Changing a nanobody one step at a time against an Orf172-type domain

The target is a Bacteriophage T5 Orf172 DNA-binding domain-containing protein from unclassified Mesorhizobium; the chain used here may be only one domain of it.

Target sequence: MTIIRKHGPRPVREDPGFVYVMTAEHGGVKIGMSTDPTRRCKAVNRNKAIKAVVVFQRHFADHDDAERLTHIALAKWRLSGEWYSCPVEAAVAAVEALPA

The site combines an edge of strand, V53 to H59, with one face of a helix that includes V88, V92 and E96. F18 and T38 lie at its margin. It is largely greasy, with polar or charged spots at Q57, R58, H59 and E96.

The binder is a nanobody, numbered sequentially along the chain shown.

Starting nanobody: QVQLQESGGGSVQAGGSLKLSCAASGRTSGINSMGWFRQAPGQDREFVATIDRDGYTYYADSVKGRFTISRDNAKNTGYLQMNSLKPEDTAVYYCAASRRYIIALAKYFDYWGQGTQVTVSS

It reaches the site with CDR2 and CDR3. Every structure and outcome below is computed by a prediction model; none has been measured in the laboratory. Each candidate is compared with the current lead, which at first is the starting nanobody.

1. What happens if Y56, in CDR2, becomes histidine (Y56H)? Computed binding goes down, so the lead stays as it is. In the lead, Y56 lies against the target's F18 and H59 and hydrogen-bonds to H59. H56 has no placement the model trusts. Histidine is smaller and more polar than tyrosine, which probably suits the greasy F18 less well.

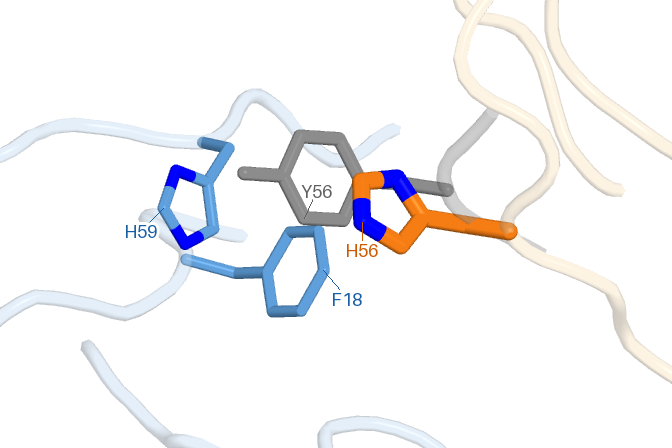
Y56H beside the target's F18 and H59, with the old side chain gray, the new one orange and the target's residues blue. Dashes in these pictures mark polar contacts in a single prediction; the discussion ignores those that don't recur across predictions.

2. Suppose CDR2 and CDR3 change together, as Y56E/R100F: where does this candidate land? It scores far below the lead and is dropped. R100 had a salt bridge with the target's E96, and Y56 had its contacts with F18 and H59. Neither new side chain is placed with confidence. Phenylalanine cannot pair with E96's charge, and glutamate brings charge to a greasy spot, but the pair cannot tell us which swap costs more.

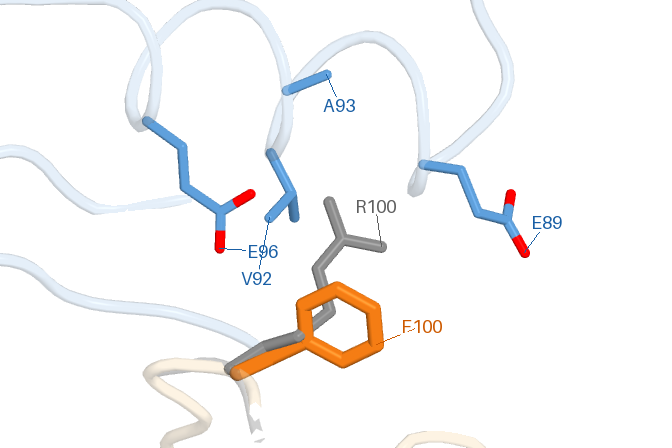
R100F laid onto the earlier design's pose, near the target's E89, V92, A93 and E96.

3. And if R100 becomes a small serine instead (R100S)? By the model, this candidate is more likely to bind, and it becomes the current lead. The salt bridge with E96 goes, but S100 hydrogen-bonds to that same residue, and the backbone of Y101 now does too. Perhaps two polar links make up for the lost charge pair, though the contacts alone do not prove it.

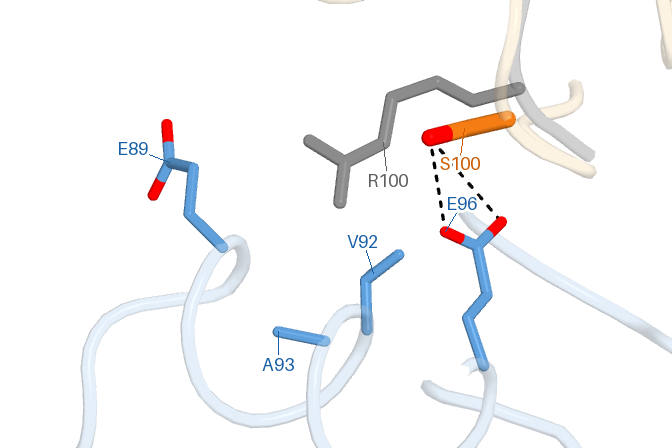
R100S near the target's E89, V92, A93 and E96.

4. Further along CDR3, what does the double swap L105G/Y108L do? Computed binding drops a long way, and the lead is kept. L105 had rested on the target's V55, and Y108 on V88. The model commits to no position for either replacement. Glycine has no side chain to cover V55, a likely part of the loss, but the two effects cannot be separated.

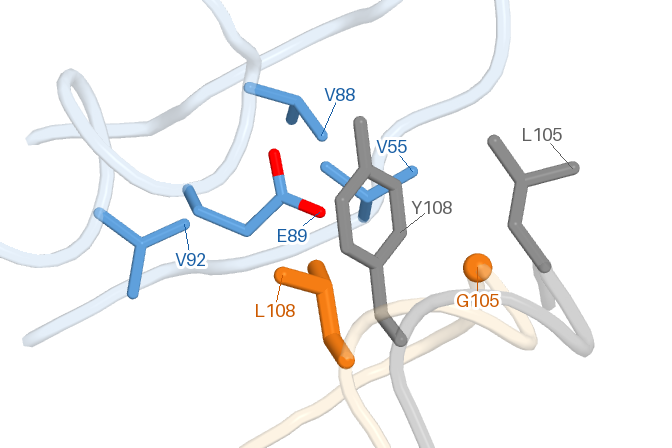
L105G and Y108L near the target's V55, V88, E89 and V92.

5. Can I103, in the middle of CDR3, be trimmed to valine (I103V)? The candidate scores above the lead and replaces it. Yet the listed contacts are identical: both side chains lie against the target's V54, V55, F56 and Q57, and the backbone pairing with V55 remains. The contacts don't explain the gain; they show only that the smaller greasy side chain still fits.

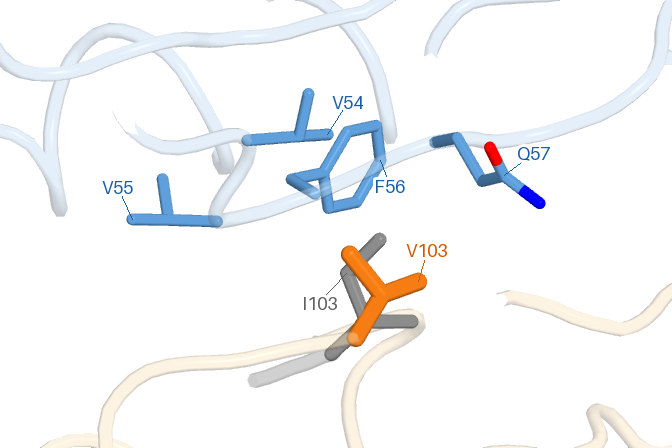
I103V near the target's V54, V55, F56 and Q57.

6. What if Y108, near the end of CDR3, turns into aspartate (Y108D)? It scores far below the lead and is set aside. Y108 covers V55 and V88 on the target, while D108 finds no reliable position. A small, charged side chain is a poor partner for two valines, which likely accounts for much of the fall.

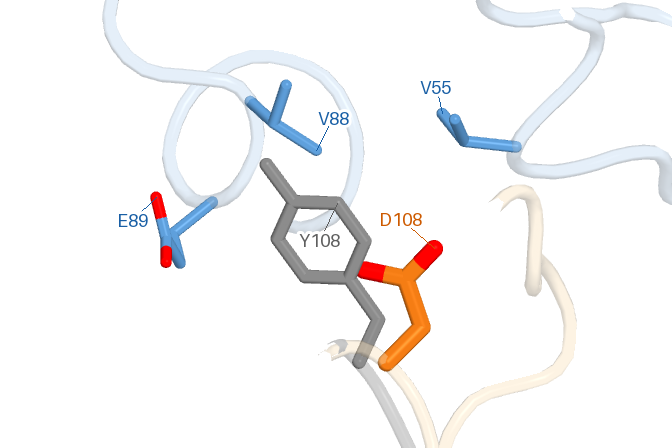
Y108D laid onto the earlier design's pose, near the target's V55, V88 and E89.

7. How does adding a single hydroxyl to CDR3, through A104S, change things? The model now rates binding as more likely, and the swap is carried forward. A104 made only light contact with the target's V53, V54 and V55. The side chain of S104 hydrogen-bonds to the backbone of V54, a plausible source of the improvement.

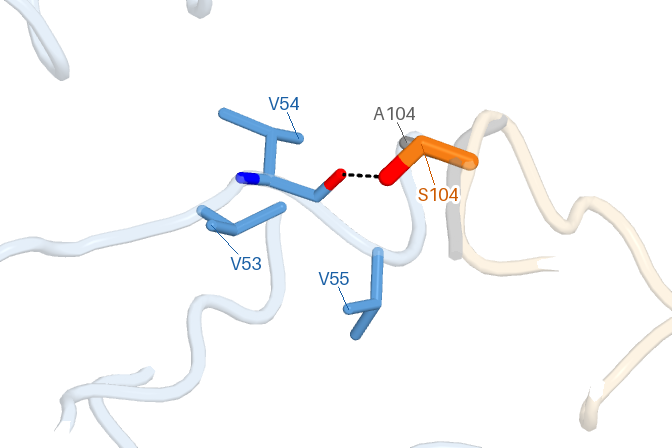
A104S near the target's V53, V54 and V55.

8. In CDR2, does it matter if D52 becomes glutamine (D52Q)? Hardly: the candidate scores level with the lead, which stays. D52 only grazes the target's Q57, whereas the side chain of Q52 hydrogen-bonds to Q57's backbone. I102 also settles against F56, but the backbone of T57 loses its hydrogen bond to Q57. Gains and loss may roughly cancel.

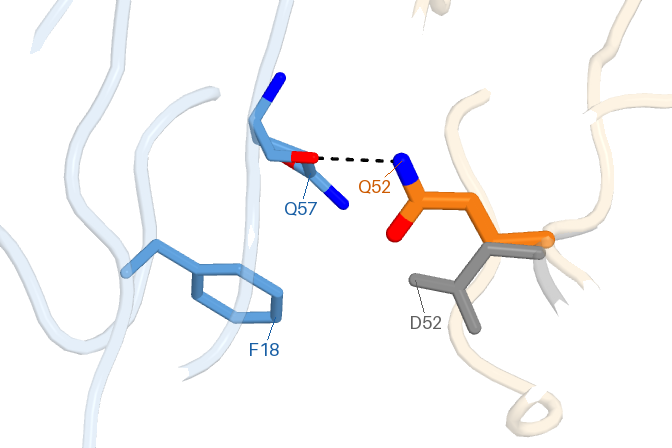
D52Q near the target's F18 and Q57.

9. What becomes of a candidate with one swap in each loop, Y58I/Y101K? Computed binding falls steeply, and neither swap is kept. Y58 had lain against the target's T38 and V54. Y101 had rested on F56 and R58, with backbone hydrogen bonds to Q57 and E96. Neither new residue is confidently placed. Lysine near R58 puts like charges together, a possible cost, but the shares of the two swaps remain unknown.

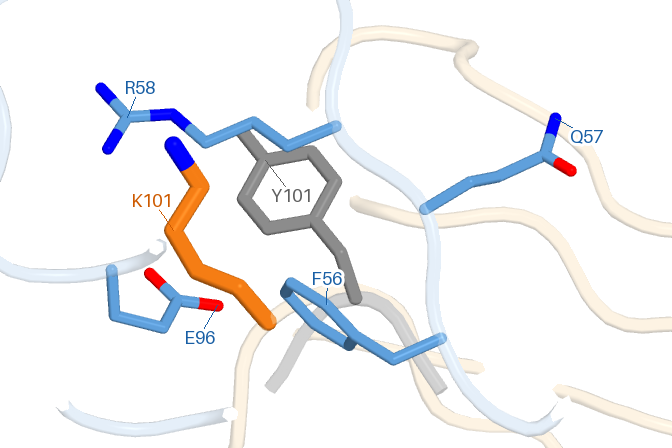
Y101K near the target's F56, Q57, R58 and E96.

10. Would leucine, greasy but without a ring, serve at CDR2 position 58 (Y58L)? The candidate is far less likely to bind, by the model, so Y58 stays. L58 still touches the target's V54 but no longer reaches T38, and new contact between I102 and F56 does not compensate. The loss of tyrosine's larger ring is a likely reason.

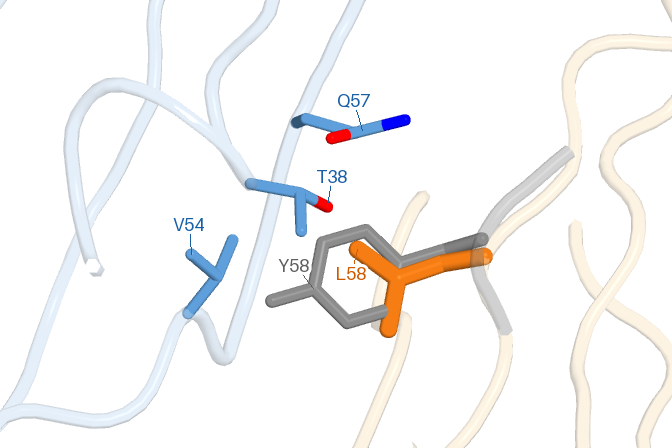
Y58L near the target's T38, V54 and Q57.

11. What if Y108 is cut back to alanine (Y108A)? The candidate scores below the lead, which is retained. The contacts with the target's V55 and V88 vanish, as A108 holds no steady contact. Nearby, V103 comes away from V54 and L105 from V53, while I102 gains V92. Alanine is probably too small to fill the space.

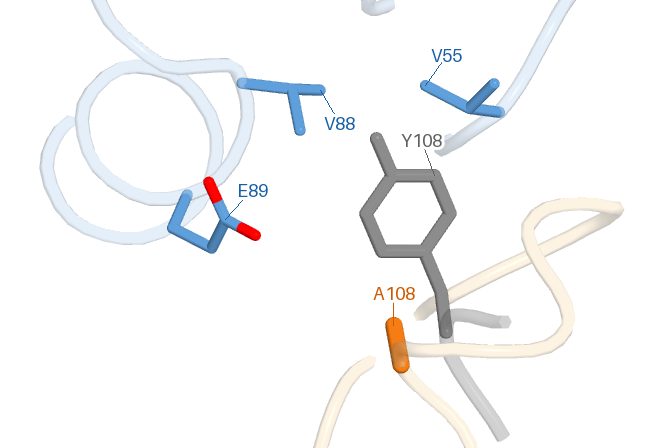
Y108A near the target's V55, V88 and E89.

12. Does I102, in CDR3, tolerate a trim to valine (I102V)? Computed binding is essentially unchanged, and the lead keeps its isoleucine. I102 brushes the target's V55, F56 and V92; V102 brushes only the first two. With so little contact to begin with, a small change in size would be expected to matter little.

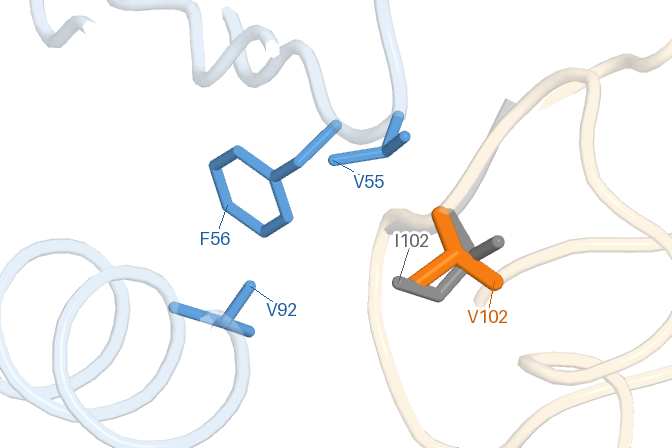
I102V near the target's V55, F56 and V92.

13. Back in CDR2, what does removing tyrosine's hydroxyl do in Y56F? The score barely moves, and Y56 remains in the lead. F56 loses the hydrogen bond to the target's H59 but still lies against both F18 and H59. The ring seems to matter more here than the hydroxyl.

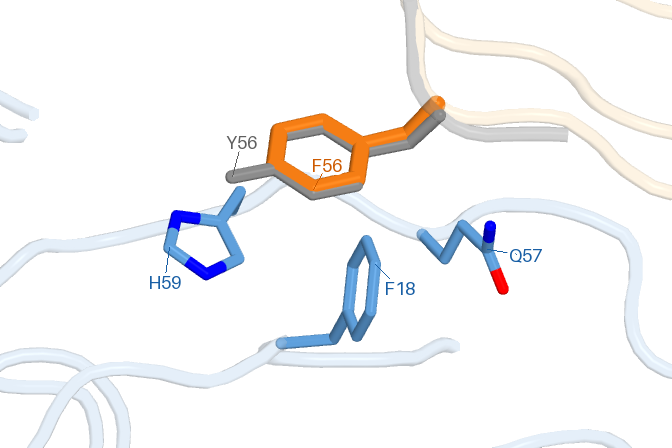
Y56F near the target's F18, Q57 and H59.

14. Now take D54E in CDR2 together with Y101H in CDR3: where does the pair score? Above the lead, and both swaps are carried forward. Position 54 has no steady target contact before or after. H101 keeps its neighbor's contacts with F56 and R58 and the backbone hydrogen bonds to Q57 and E96, and adds packing and a hydrogen bond to E96. S100 also moves against E96. The new polar contact suggests a role for histidine, but D54E was never tried alone, so its share is open.

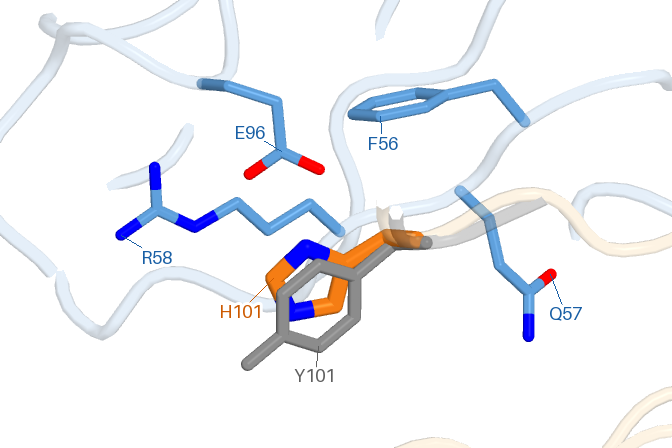
Y101H near the target's F56, Q57, R58 and E96.

15. Can a small, ringless side chain hold CDR2 position 56 (Y56V)? The model predicts weaker binding, and the lead is unchanged. V56 still meets the target's F18 but loses H59. T57's backbone hydrogen bond to Q57 and Y58's contact with T38 go as well, though I102 gains F56. Valine is probably too short to span both F18 and H59.

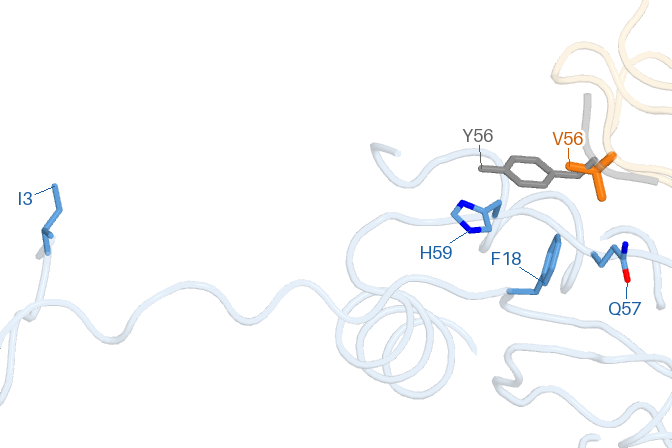
Y56V near the target's I3, F18, Q57 and H59.

16. The lead has changed since Y58L was last tried; what does it do now? It still scores far below, and is left out. L58 again holds V54 but not T38. Also lost are T57's backbone hydrogen bond to Q57, a salt bridge between the binder's D61 and the target's K42, and S100's contact with E96. New contacts from I102 to Q57 and from S104's backbone to V55 do not rescue it. Leucine again seems a poor stand-in for the ring.

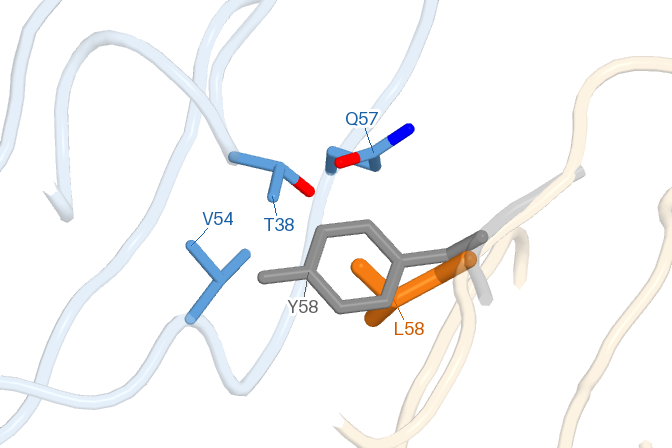
Y58L near the target's T38, V54 and Q57.

17. What happens when S100 gains a negative charge, as S100D? Computed binding collapses relative to the lead, and serine stays. S100 sits against the target's E96, whereas D100 has no dependable placement. Two negative charges would be expected to repel each other there.

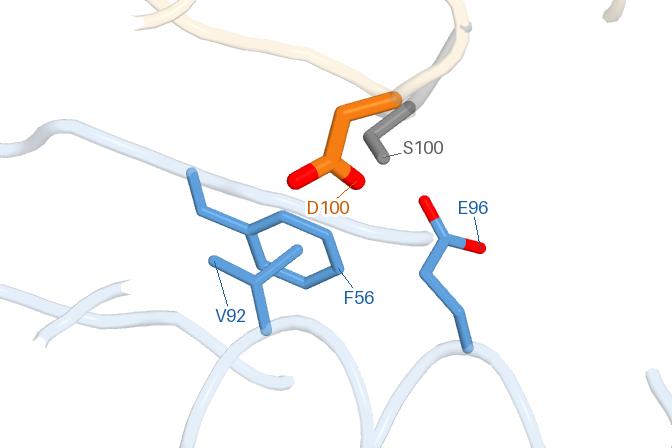
S100D laid onto the earlier design's pose, near the target's F56, V92 and E96.

18. Does isoleucine, tried alone, work at position 58 (Y58I)? This candidate scores far below the lead, which stands. I58 touches the target's Q57 but loses T38 and V54, and T57's backbone hydrogen bond to Q57 disappears. A smaller, ringless side chain likely cannot cover the same surface.

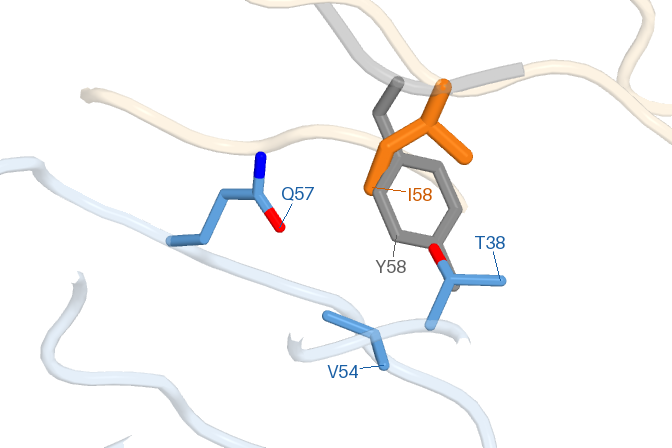
Y58I near the target's T38, V54 and Q57.

The best design overall is therefore the lead set by D54E/Y101H, which also carries R100S, I103V and A104S. It scores far above the starting nanobody, with a confidently modeled interface.

Final nanobody: QVQLQESGGGSVQAGGSLKLSCAASGRTSGINSMGWFRQAPGQDREFVATIDREGYTYYADSVKGRFTISRDNAKNTGYLQMNSLKPEDTAVYYCAASRSHIVSLAKYFDYWGQGTQVTVSS

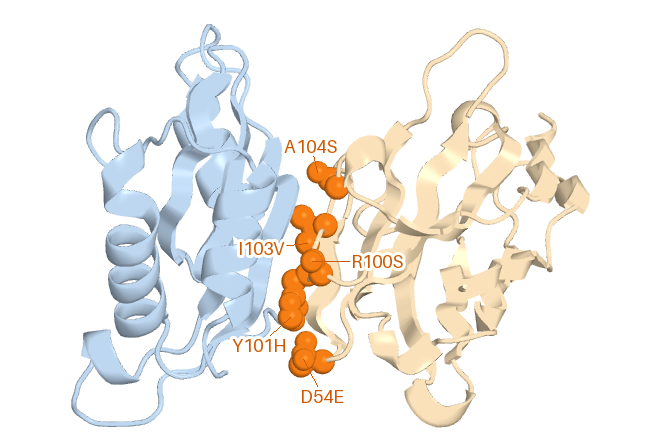
The whole final complex, with the target pale blue, the binder pale orange and the side chains that differ from the start shown as orange spheres.

What does this target want from a binder? In CDR2, the predictions favor a large, greasy aromatic at 56 to cover F18 and H59: phenylalanine matches tyrosine, while histidine and valine fall short. Position 58 wants tyrosine against T38 and V54; leucine and isoleucine both cost heavily.

In CDR3, a small polar serine at 100 suits E96, and aspartate there is best avoided. At 101, histidine looks favorable for reaching F56, R58 and E96, though it was only tested beside D54E. Valine does well at 103 along the strand, and serine at 104 can hydrogen-bond to V54's backbone. Position 108 favors tyrosine over V55 and V88; alanine loses ground and aspartate far more. Leucine at 105 covers V53 and V55, but its only replacement, glycine, came with a second swap, so its own worth is less certain. Positions 52 and 102 look tolerant of the single swaps tried.

Overall, the predictions favor broad rings over the greasy patches, compact side chains along the strand, and polar groups without negative charge beside E96.